Nanobody side chains at a helical surface of a gammaproteobacterial cytoplasmic protein

A binder for this site must cover small nonpolar side chains and an aromatic ring while accommodating the glutamines and charged groups around them. Burying hydrocarbon is generally favorable, but taking water from a polar group carries a cost unless a new partner replaces it. The target presenting this largely helical surface is a cytoplasmic protein from Gammaproteobacteria, and the binder is a 122-residue nanobody.

Target sequence: MAWELESLSKCLSSNANWNVSIDGDCLSITDEDGLDAYVAISGDQILVETLLFATDTVTDVAALNEQILRTHQFVPLTTVAITAIEGQSYYMAFGALSARSTEDSVLLEVETLFANVPVLLQAYAEYLN

Starting nanobody: EVQLVESGGGVVQPGGSLRLSCAASGFTLSDFVNYWYRQAAGIERELIASILIDGRTYYVDSVKGRFTISRDNSENTMYLQMNSLRAEDTGLYYCASLNLMPSDDYPPGYYWGQGTLVTVSS

Co-folded model of the target and the binder:
């Protein structure tokens, strides 16, 4: 199955708890708790991401990065990365799926990422100002 | 040493109630994310309920409204109150704690209890 932005939007809108909209070349999803995720098709991948916090709010970046590297494997279907947006760096919860993923796998990835975000925020809270 | 011990399992009729306990020793339960999992015969272990460090709770749809996870920090114990039990709730129930924090005393990862059996039958 080849995903396009409109077919992906239709798939993700099947969850009644999510508000899905097209935002340029990606999708914006807001869950029932007000968390936001962005979904994009990038070559052979579907990418799902949620920004956690800016790197400049972190008191000890080296210590947090080591904790993330040692622990993200225990967070199912989600990893943690740093990304740059308009010259500003952010930690983000991140998942990548094959572009050949089934509808059920896409829904599961987004649902799981939303469930992981509060866990990650609580685990990293001691590093934030 | 880190230990989680479940108790409170037993045989109960459909529609009945049961309260499971999970006592932690060797660590403070409220420093971790805590879970209840269950495993029916021939099925993979499934997550059913979570309680986060700040006390926020999450449930899978099949137990939502029937089960309540809670934590008593003074007793270093968490609980699963199970109401309106059904035959499909039969299984081995595990508590688990997830450490995503640096620690000199214990490595990151999941810590598991040994399980307590719940049987729902007439």
């Amino acid at each position: 199955m080849a995903w396009e932005l409109e077919s992906l939007s239709k798939c993700l809108s099947s969850n009644a708890n999510w508000n899905v909209s097209i935002d340029g070349d990606c999708l914006s999803i807001t869950d029932e708790d007000g968390l936001d995720a962005y979904v994009a098709i990038s070559g052979d991948q579907i990418l799902v991401e949620t920004l956690l916090f800016a790197t400049d709010t972190v008191t000890d970046v080296a210590a947090l990065n080591e904790q993330i590297l040692r622990t993200h494997q225990f967070v199912p279907l989600t990893t943690v990365a740093i990304t740059a947006i308009e010259g500003q760096s952010y930690y983000m919860a991140f998942g990548a799926l094959s572009a050949r993923s089934t509808e059920d796998s896409v829904l599961l990835e987004v649902e799981t990422l939303f469930a992981n975000v509060p866990v990650l925020l609580q685990a990293y809270a001691e590093y934030l100002n | 040493e880190v230990q989680l011990v479940e108790s409170g399992g037993g045989v109960v009729q459909p529609g009945g109630s049961l309260r499971l306990s999970c006592a932690a020793s060797g660590f403070t339960l409220s420093d971790f994310v805590n879970y209840w999992y269950r495993q029916a015969a021939g099925i993979e272990r499934e997550l059913i309920a979570s309680i986060l460090i700040d006390g926020r709770t999450y449930y899978v749809d099949s137990v939502k409204g029937r089960f309540t996870i809670s934590r008593d920090n003074s007793e270093n114990t968490m609980y699963l109150q199970m109401n309106s039990l059904r035959a499909e709730d039969t299984g081995l129930y595990y508590c688990a704690s997830l450490n995503l924090m640096p620690s000199d005393d214990y490595p990151p990862g999941y810590y598991w209890g040994q399980g307590t059996l719940v049987t729902v039958s007439s």

All structures and effects on binding described here are computed, not measured. Residues are numbered sequentially along each chain, without an antibody numbering scheme.

In the starting model, the binder's CDR1 and CDR2 loops together meet target P118, V119 and Q122, while CDR3 reaches target Q67, T71, F74, V75, A123 and E126. Every substitution is in the binder, and each variant is made from and compared with the baseline, the best design up to that point.

1. The combination D54->F, G109->A and Y110->F is predicted to diminish binding sharply. In the baseline, binder D54 lies against target Q122 and hydrogen bonds to it, while binder G109 and Y110 only graze target F74. Phenylalanine cannot make that hydrogen bond, but the variant has no reliable modelled pose, and the three effects cannot be separated.

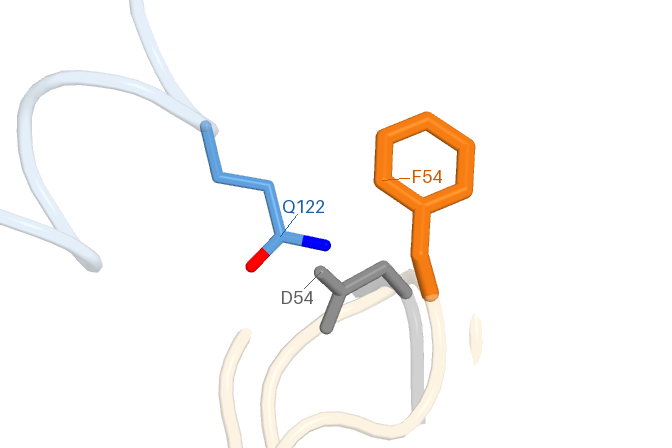
D54->F beside target Q122, with the old side chain in gray, the new one in orange and the target in blue. Each close-up shows one of several predicted models, with close polar atoms joined by dashes; the discussion ignores those that don't recur across predictions.

2. With I53->R and D54->N in CDR2, predicted affinity falls steeply. Both original residues hydrogen bond to target Q122, the isoleucine through its backbone. The pair of substitutions makes the loop more positive, but without a dependable structure it is unclear whether charge, bulk or loop shape is responsible.

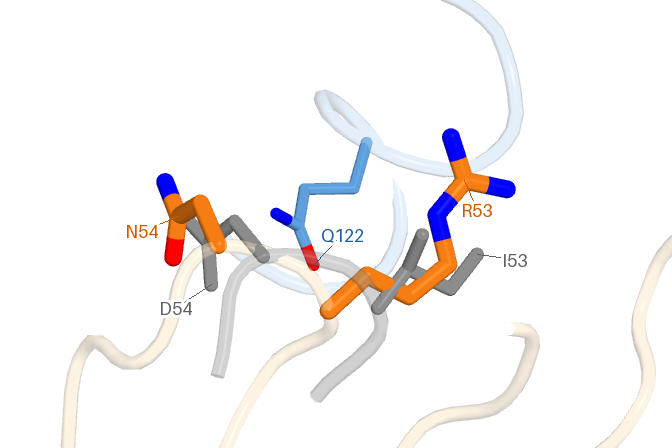
I53->R and D54->N with target Q122.

3. The single substitution L52->S is predicted to diminish binding greatly. Binder L52, in CDR2, rests on target P118, V119 and Q122, whereas the serine variant finds no convincing placement. Serine is small and polar, so a reasonable inference is that this position needs some nonpolar bulk facing the target.

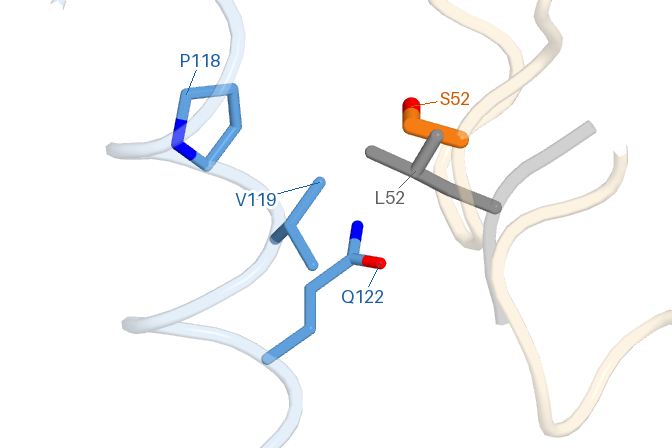
L52->S beside target P118, V119 and Q122.

4. R56->K, L100->H and Y110->A together bring a large fall in predicted affinity. Binder L100 has the most substantial baseline contacts of the three, fitting against target T71, V75 and A123 while its backbone hydrogen bonds to target Q67. A polar imidazole may suit that mostly nonpolar spot poorly, although the variant's pose is uncertain and histidine is not tested alone.

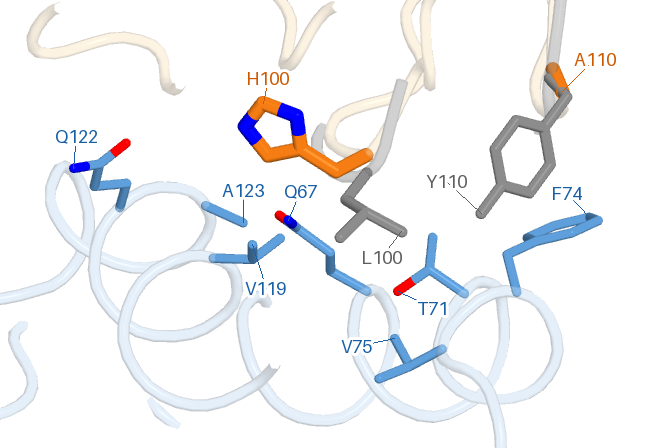
L100->H and Y110->A overlaid on the baseline pose, near target T71, F74, V75 and A123.

5. Pairing L52->T with L100->Y is predicted to diminish binding severely. Threonine offers less hydrocarbon than leucine to target P118 and V119, and tyrosine brings a larger ring toward target T71, V75 and A123. No trustworthy complex emerges to show which change matters, and the starting design remains the baseline.

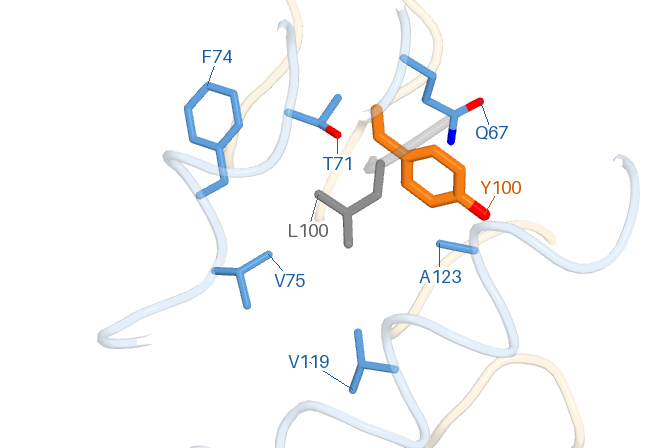
L100->Y superimposed on the baseline pose, with target T71, V75 and A123.

6. On substitution of M101->K in CDR3, predicted affinity rises. Methionine touches target A123 and E126, while lysine keeps only the A123 contact. Target T71 also passes from binder P108 to binder P102. A positive charge near the target's acidic E126 could help, but no salt bridge appears, so the contacts leave the gain unexplained. This variant becomes the baseline.

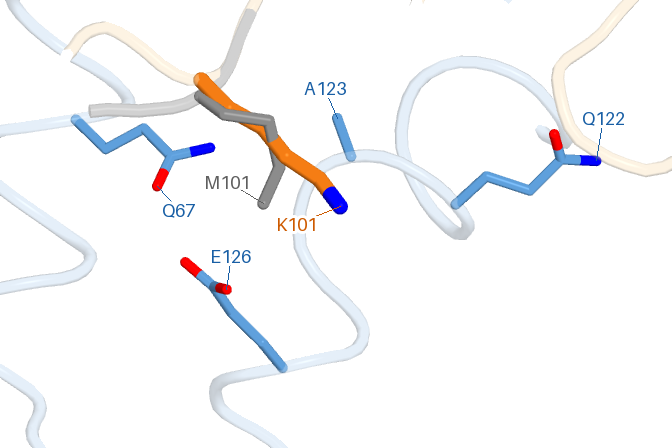
M101->K among target Q67, Q122, A123 and E126.

7. P108->M, further along CDR3, is predicted to diminish binding. Proline sits against target F74, whereas methionine reaches target R70 and T71, and binder P102 loses its own contact with T71. The new contacts apparently do not compensate for leaving the aromatic ring, or perhaps for losing proline's rigidity.

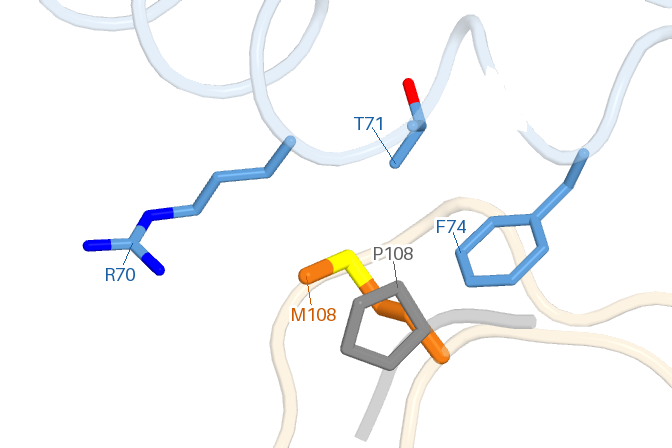
P108->M with target R70, T71 and F74.

8. When L52->G accompanies Y110->N, predicted affinity falls sharply. Glycine removes the side chain covering target P118, V119 and Q122, and asparagine replaces a tyrosine that, in this baseline, hydrogen bonds to the backbone of target F74. The variant cannot be placed reliably. The result agrees with a need for nonpolar contact at binder position 52, without isolating it.

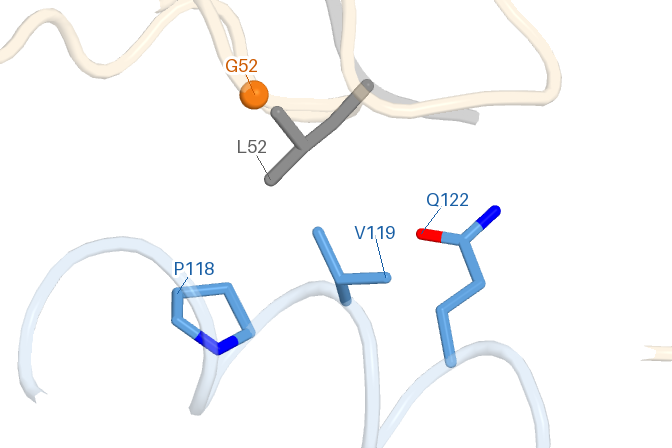
L52->G next to target P118, V119 and Q122.

9. I53->G and P102->L are together predicted to boost binding greatly. Where binder P102 touched target T71, leucine extends across target E66, Q67 and R70, plausibly using the hydrocarbon stems of these polar residues. Binder P108 regains T71. Binder G53 keeps the backbone hydrogen bond to target Q122, which gains a backbone bond from binder F32 and loses its contacts with binder D54. Those aspartate contacts thus seem dispensable here. Neither substitution can be credited alone, and both are carried forward.

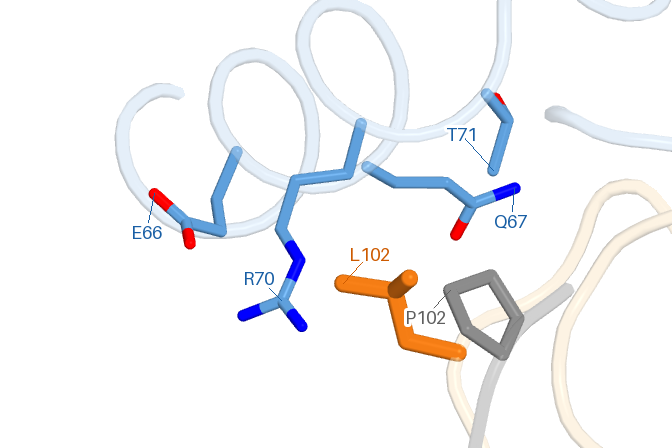
P102->L alongside target E66, Q67, R70 and T71.

10. Y110->R leaves predicted affinity essentially unchanged. Tyrosine lies against target F74, and arginine instead hydrogen bonds to that residue's backbone, while binder L52 loses contact with target V119. The exchange appears to be about even, and the baseline keeps its tyrosine.

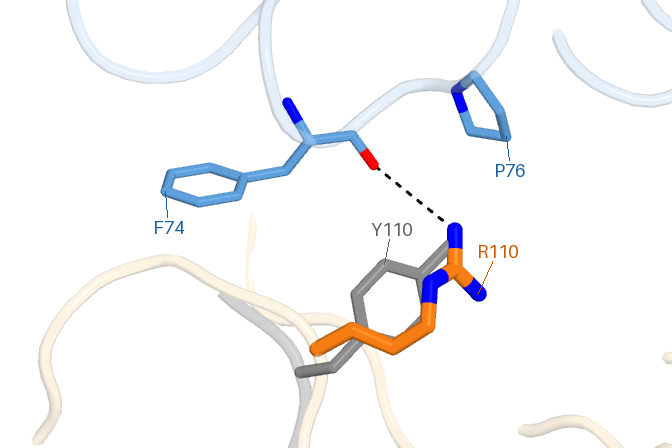
Y110->R near target F74 and P76.

11. With F32->W, K101->Y and Y110->R, predicted affinity rises. Binder Y101 retains the contact with target A123 and adds a hydrogen bond to the backbone of target Q122, and binder R110 again bonds to the backbone of target F74. In CDR1, W32 loses the backbone bond that phenylalanine made to target Q122. Since arginine alone was neutral, tyrosine is a plausible contributor, but it is not isolated. All three substitutions enter the baseline.

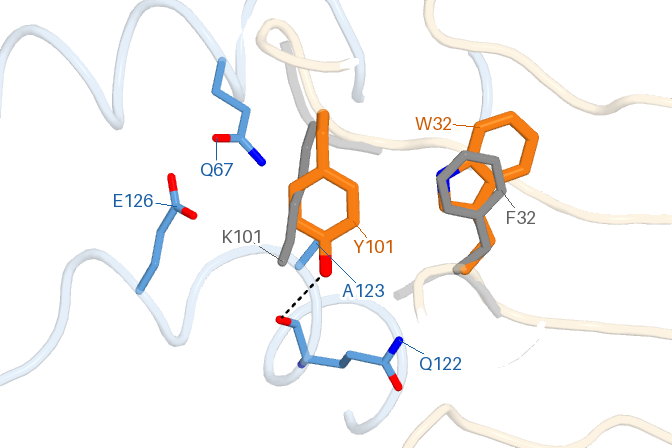
K101->Y and F32->W with target Q67, Q122, A123 and E126.

12. L52->Q is predicted to diminish binding strongly. Glutamine still touches target P118 and V119, and it adds hydrogen bonds to their backbones and to target Q122, while binder R56 gains contact with P118. The contacts alone therefore do not explain the loss. One interpretation is that burying an amide against this nonpolar patch costs more than its hydrogen bonds return.

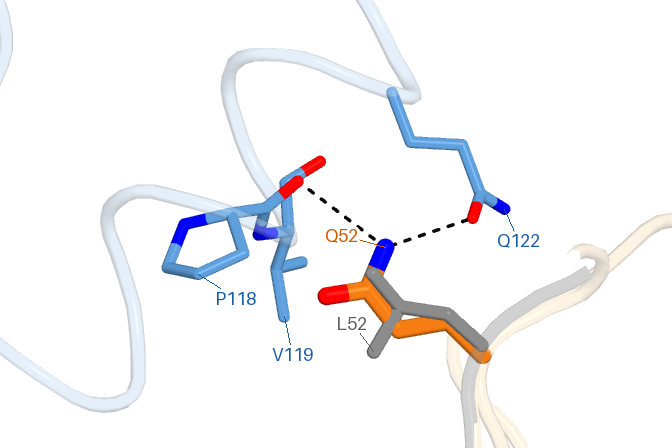
L52->Q facing target P118, V119 and Q122.

13. For D31->I with L100->I, predicted affinity falls a long way. Binder position 31 only brushes target Q122 in either form. Binder I100 preserves leucine's backbone bond to target Q67 and its contacts with target V75 and A123, and adds target T71. No lost contact accounts for the result. Isoleucine's branching near the backbone may strain CDR3, or the CDR1 change may be responsible.

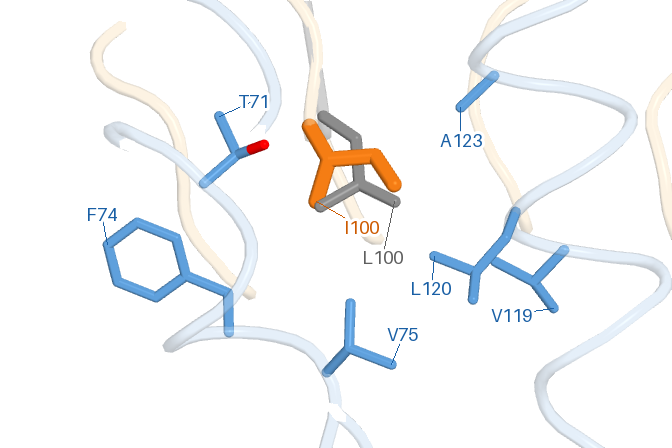
L100->I amid target T71, F74, V75, V119, L120 and A123.

14. V33->P combined with L98->R is predicted to diminish binding drastically. Binder V33 rests on target V119, and binder L98 lies at the fringe of target F74 and V119. Proline could distort CDR1, and arginine would put charge beside nonpolar groups, but with no credible pose both explanations remain conjecture.

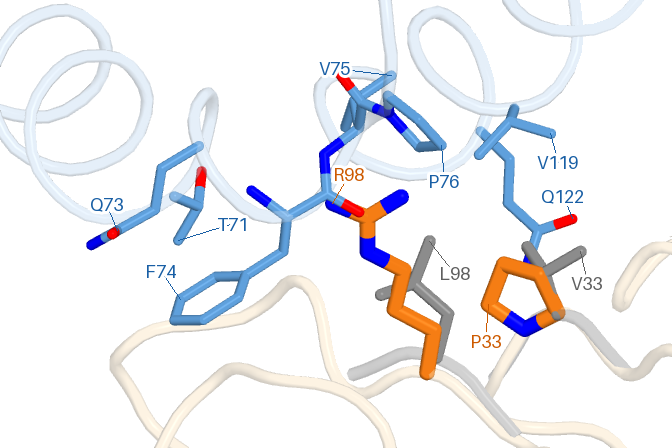
L98->R and V33->P laid onto the baseline pose, with target residues including F74, V75 and V119.

15. After G53->K, Y101->K and L102->I, predicted affinity falls. Binder positions 53 and 102 keep their partners, and binder L52 and D54 regain contact with target Q122. Binder K101 forms a salt bridge with target E126 but gives up tyrosine's contact with target A123 and its bond to the Q122 backbone. That may be a poor trade, although the other substitutions could also contribute.

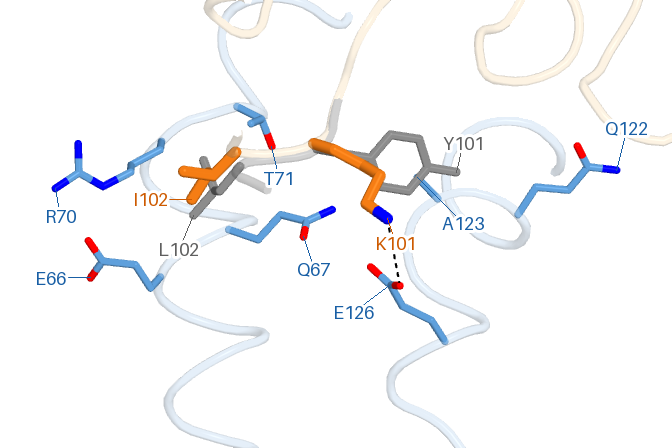
L102->I and Y101->K near target E66, Q67, R70, Q122, A123 and E126.

16. The variant carrying Y58->H, Y101->K and R110->M is predicted to diminish binding. In the baseline, Y58 of CDR2 hydrogen bonds to target E111 and leans on target A115, and the shorter histidine holds neither. Binder K101 and M110 likewise lose the bonds to the backbones of target Q122 and F74, respectively. Any of these losses could underlie the decline.

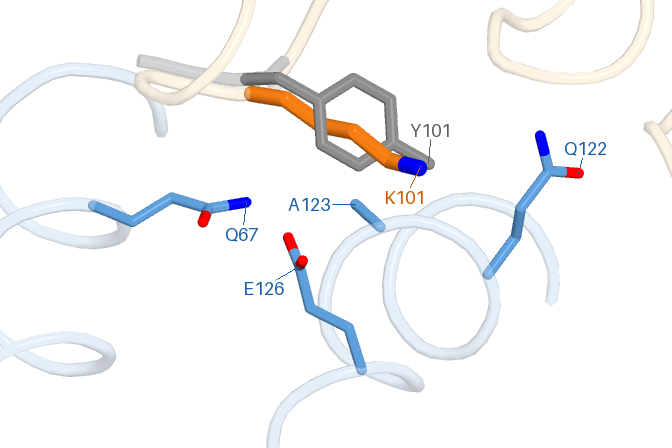
Y101->K beside target Q67, Q122, A123 and E126.

17. With L52->T alone, predicted affinity holds roughly level. Threonine keeps contact with target P118 but not V119. Meanwhile binder D31 gains a backbone bond to target Q122, and binder R56 and Y58 settle against target P118 and E111, respectively. Threonine's methyl group may supply enough nonpolar surface. This casts suspicion on L100->Y in variant 5, although the backgrounds differ. The baseline keeps leucine.

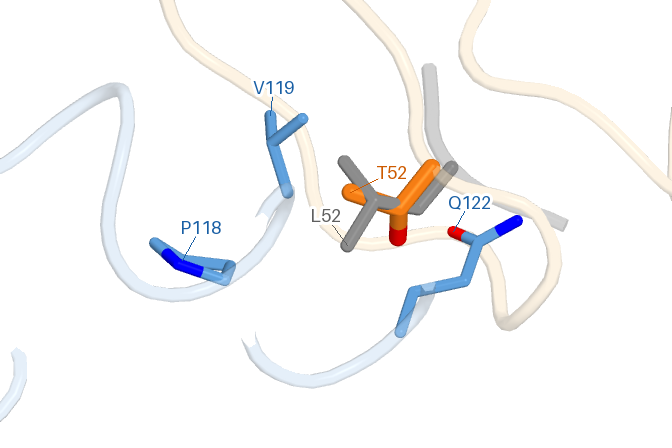
L52->T with target P118, V119 and Q122.

The best design overall is variant 11, which differs from the start by F32->W, I53->G, M101->Y, P102->L and Y110->R. Its predicted affinity is far higher than that of the starting nanobody, and its interface is modelled with confidence.

Final nanobody: EVQLVESGGGVVQPGGSLRLSCAASGFTLSDWVNYWYRQAAGIERELIASILGDGRTYYVDSVKGRFTISRDNSENTMYLQMNSLRAEDTGLYYCASLNLYLSDDYPPGRYWGQGTLVTVSS

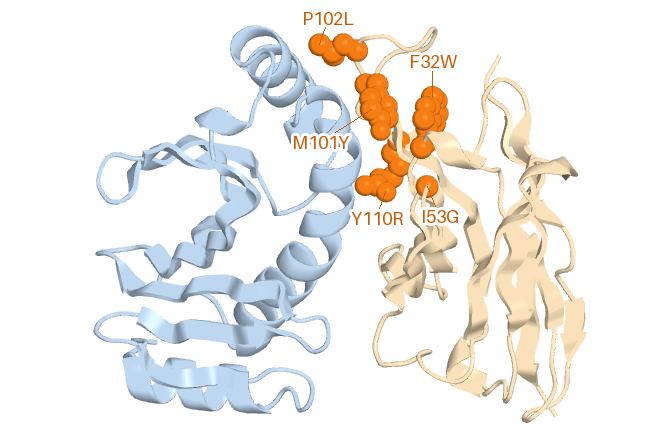
The whole final complex, with the target in pale blue, the binder in pale orange and side chains that differ from the start as orange spheres.

The predictions favor a binder that covers the target's nonpolar groups and places hydrogen bonds around them. In CDR3, this means L100 against target V75 and A123, L102 along target E66, Q67 and R70, and P108 on target T71 and F74. Binder V33 and L52 cover target V119 and P118, with threonine tolerated at position 52 in the final background.

The favored polar contacts run from the binder's G53 backbone and Y101 to target Q122, and from binder Y58 to target E111. Binder position 110 accepts tyrosine or arginine beside target F74. Framework D61 and K64 also pair with target N17 and E32, respectively, though neither is varied. Support for binder G53, Y101 and L102 comes only from combined substitutions.

The predictions most directly disfavor serine or glutamine at binder position 52 and methionine at 108. Every variant that replaces binder L100 also fares much worse, though always alongside other changes. An added hydrogen bond or salt bridge is not in itself enough to raise predicted affinity at this site.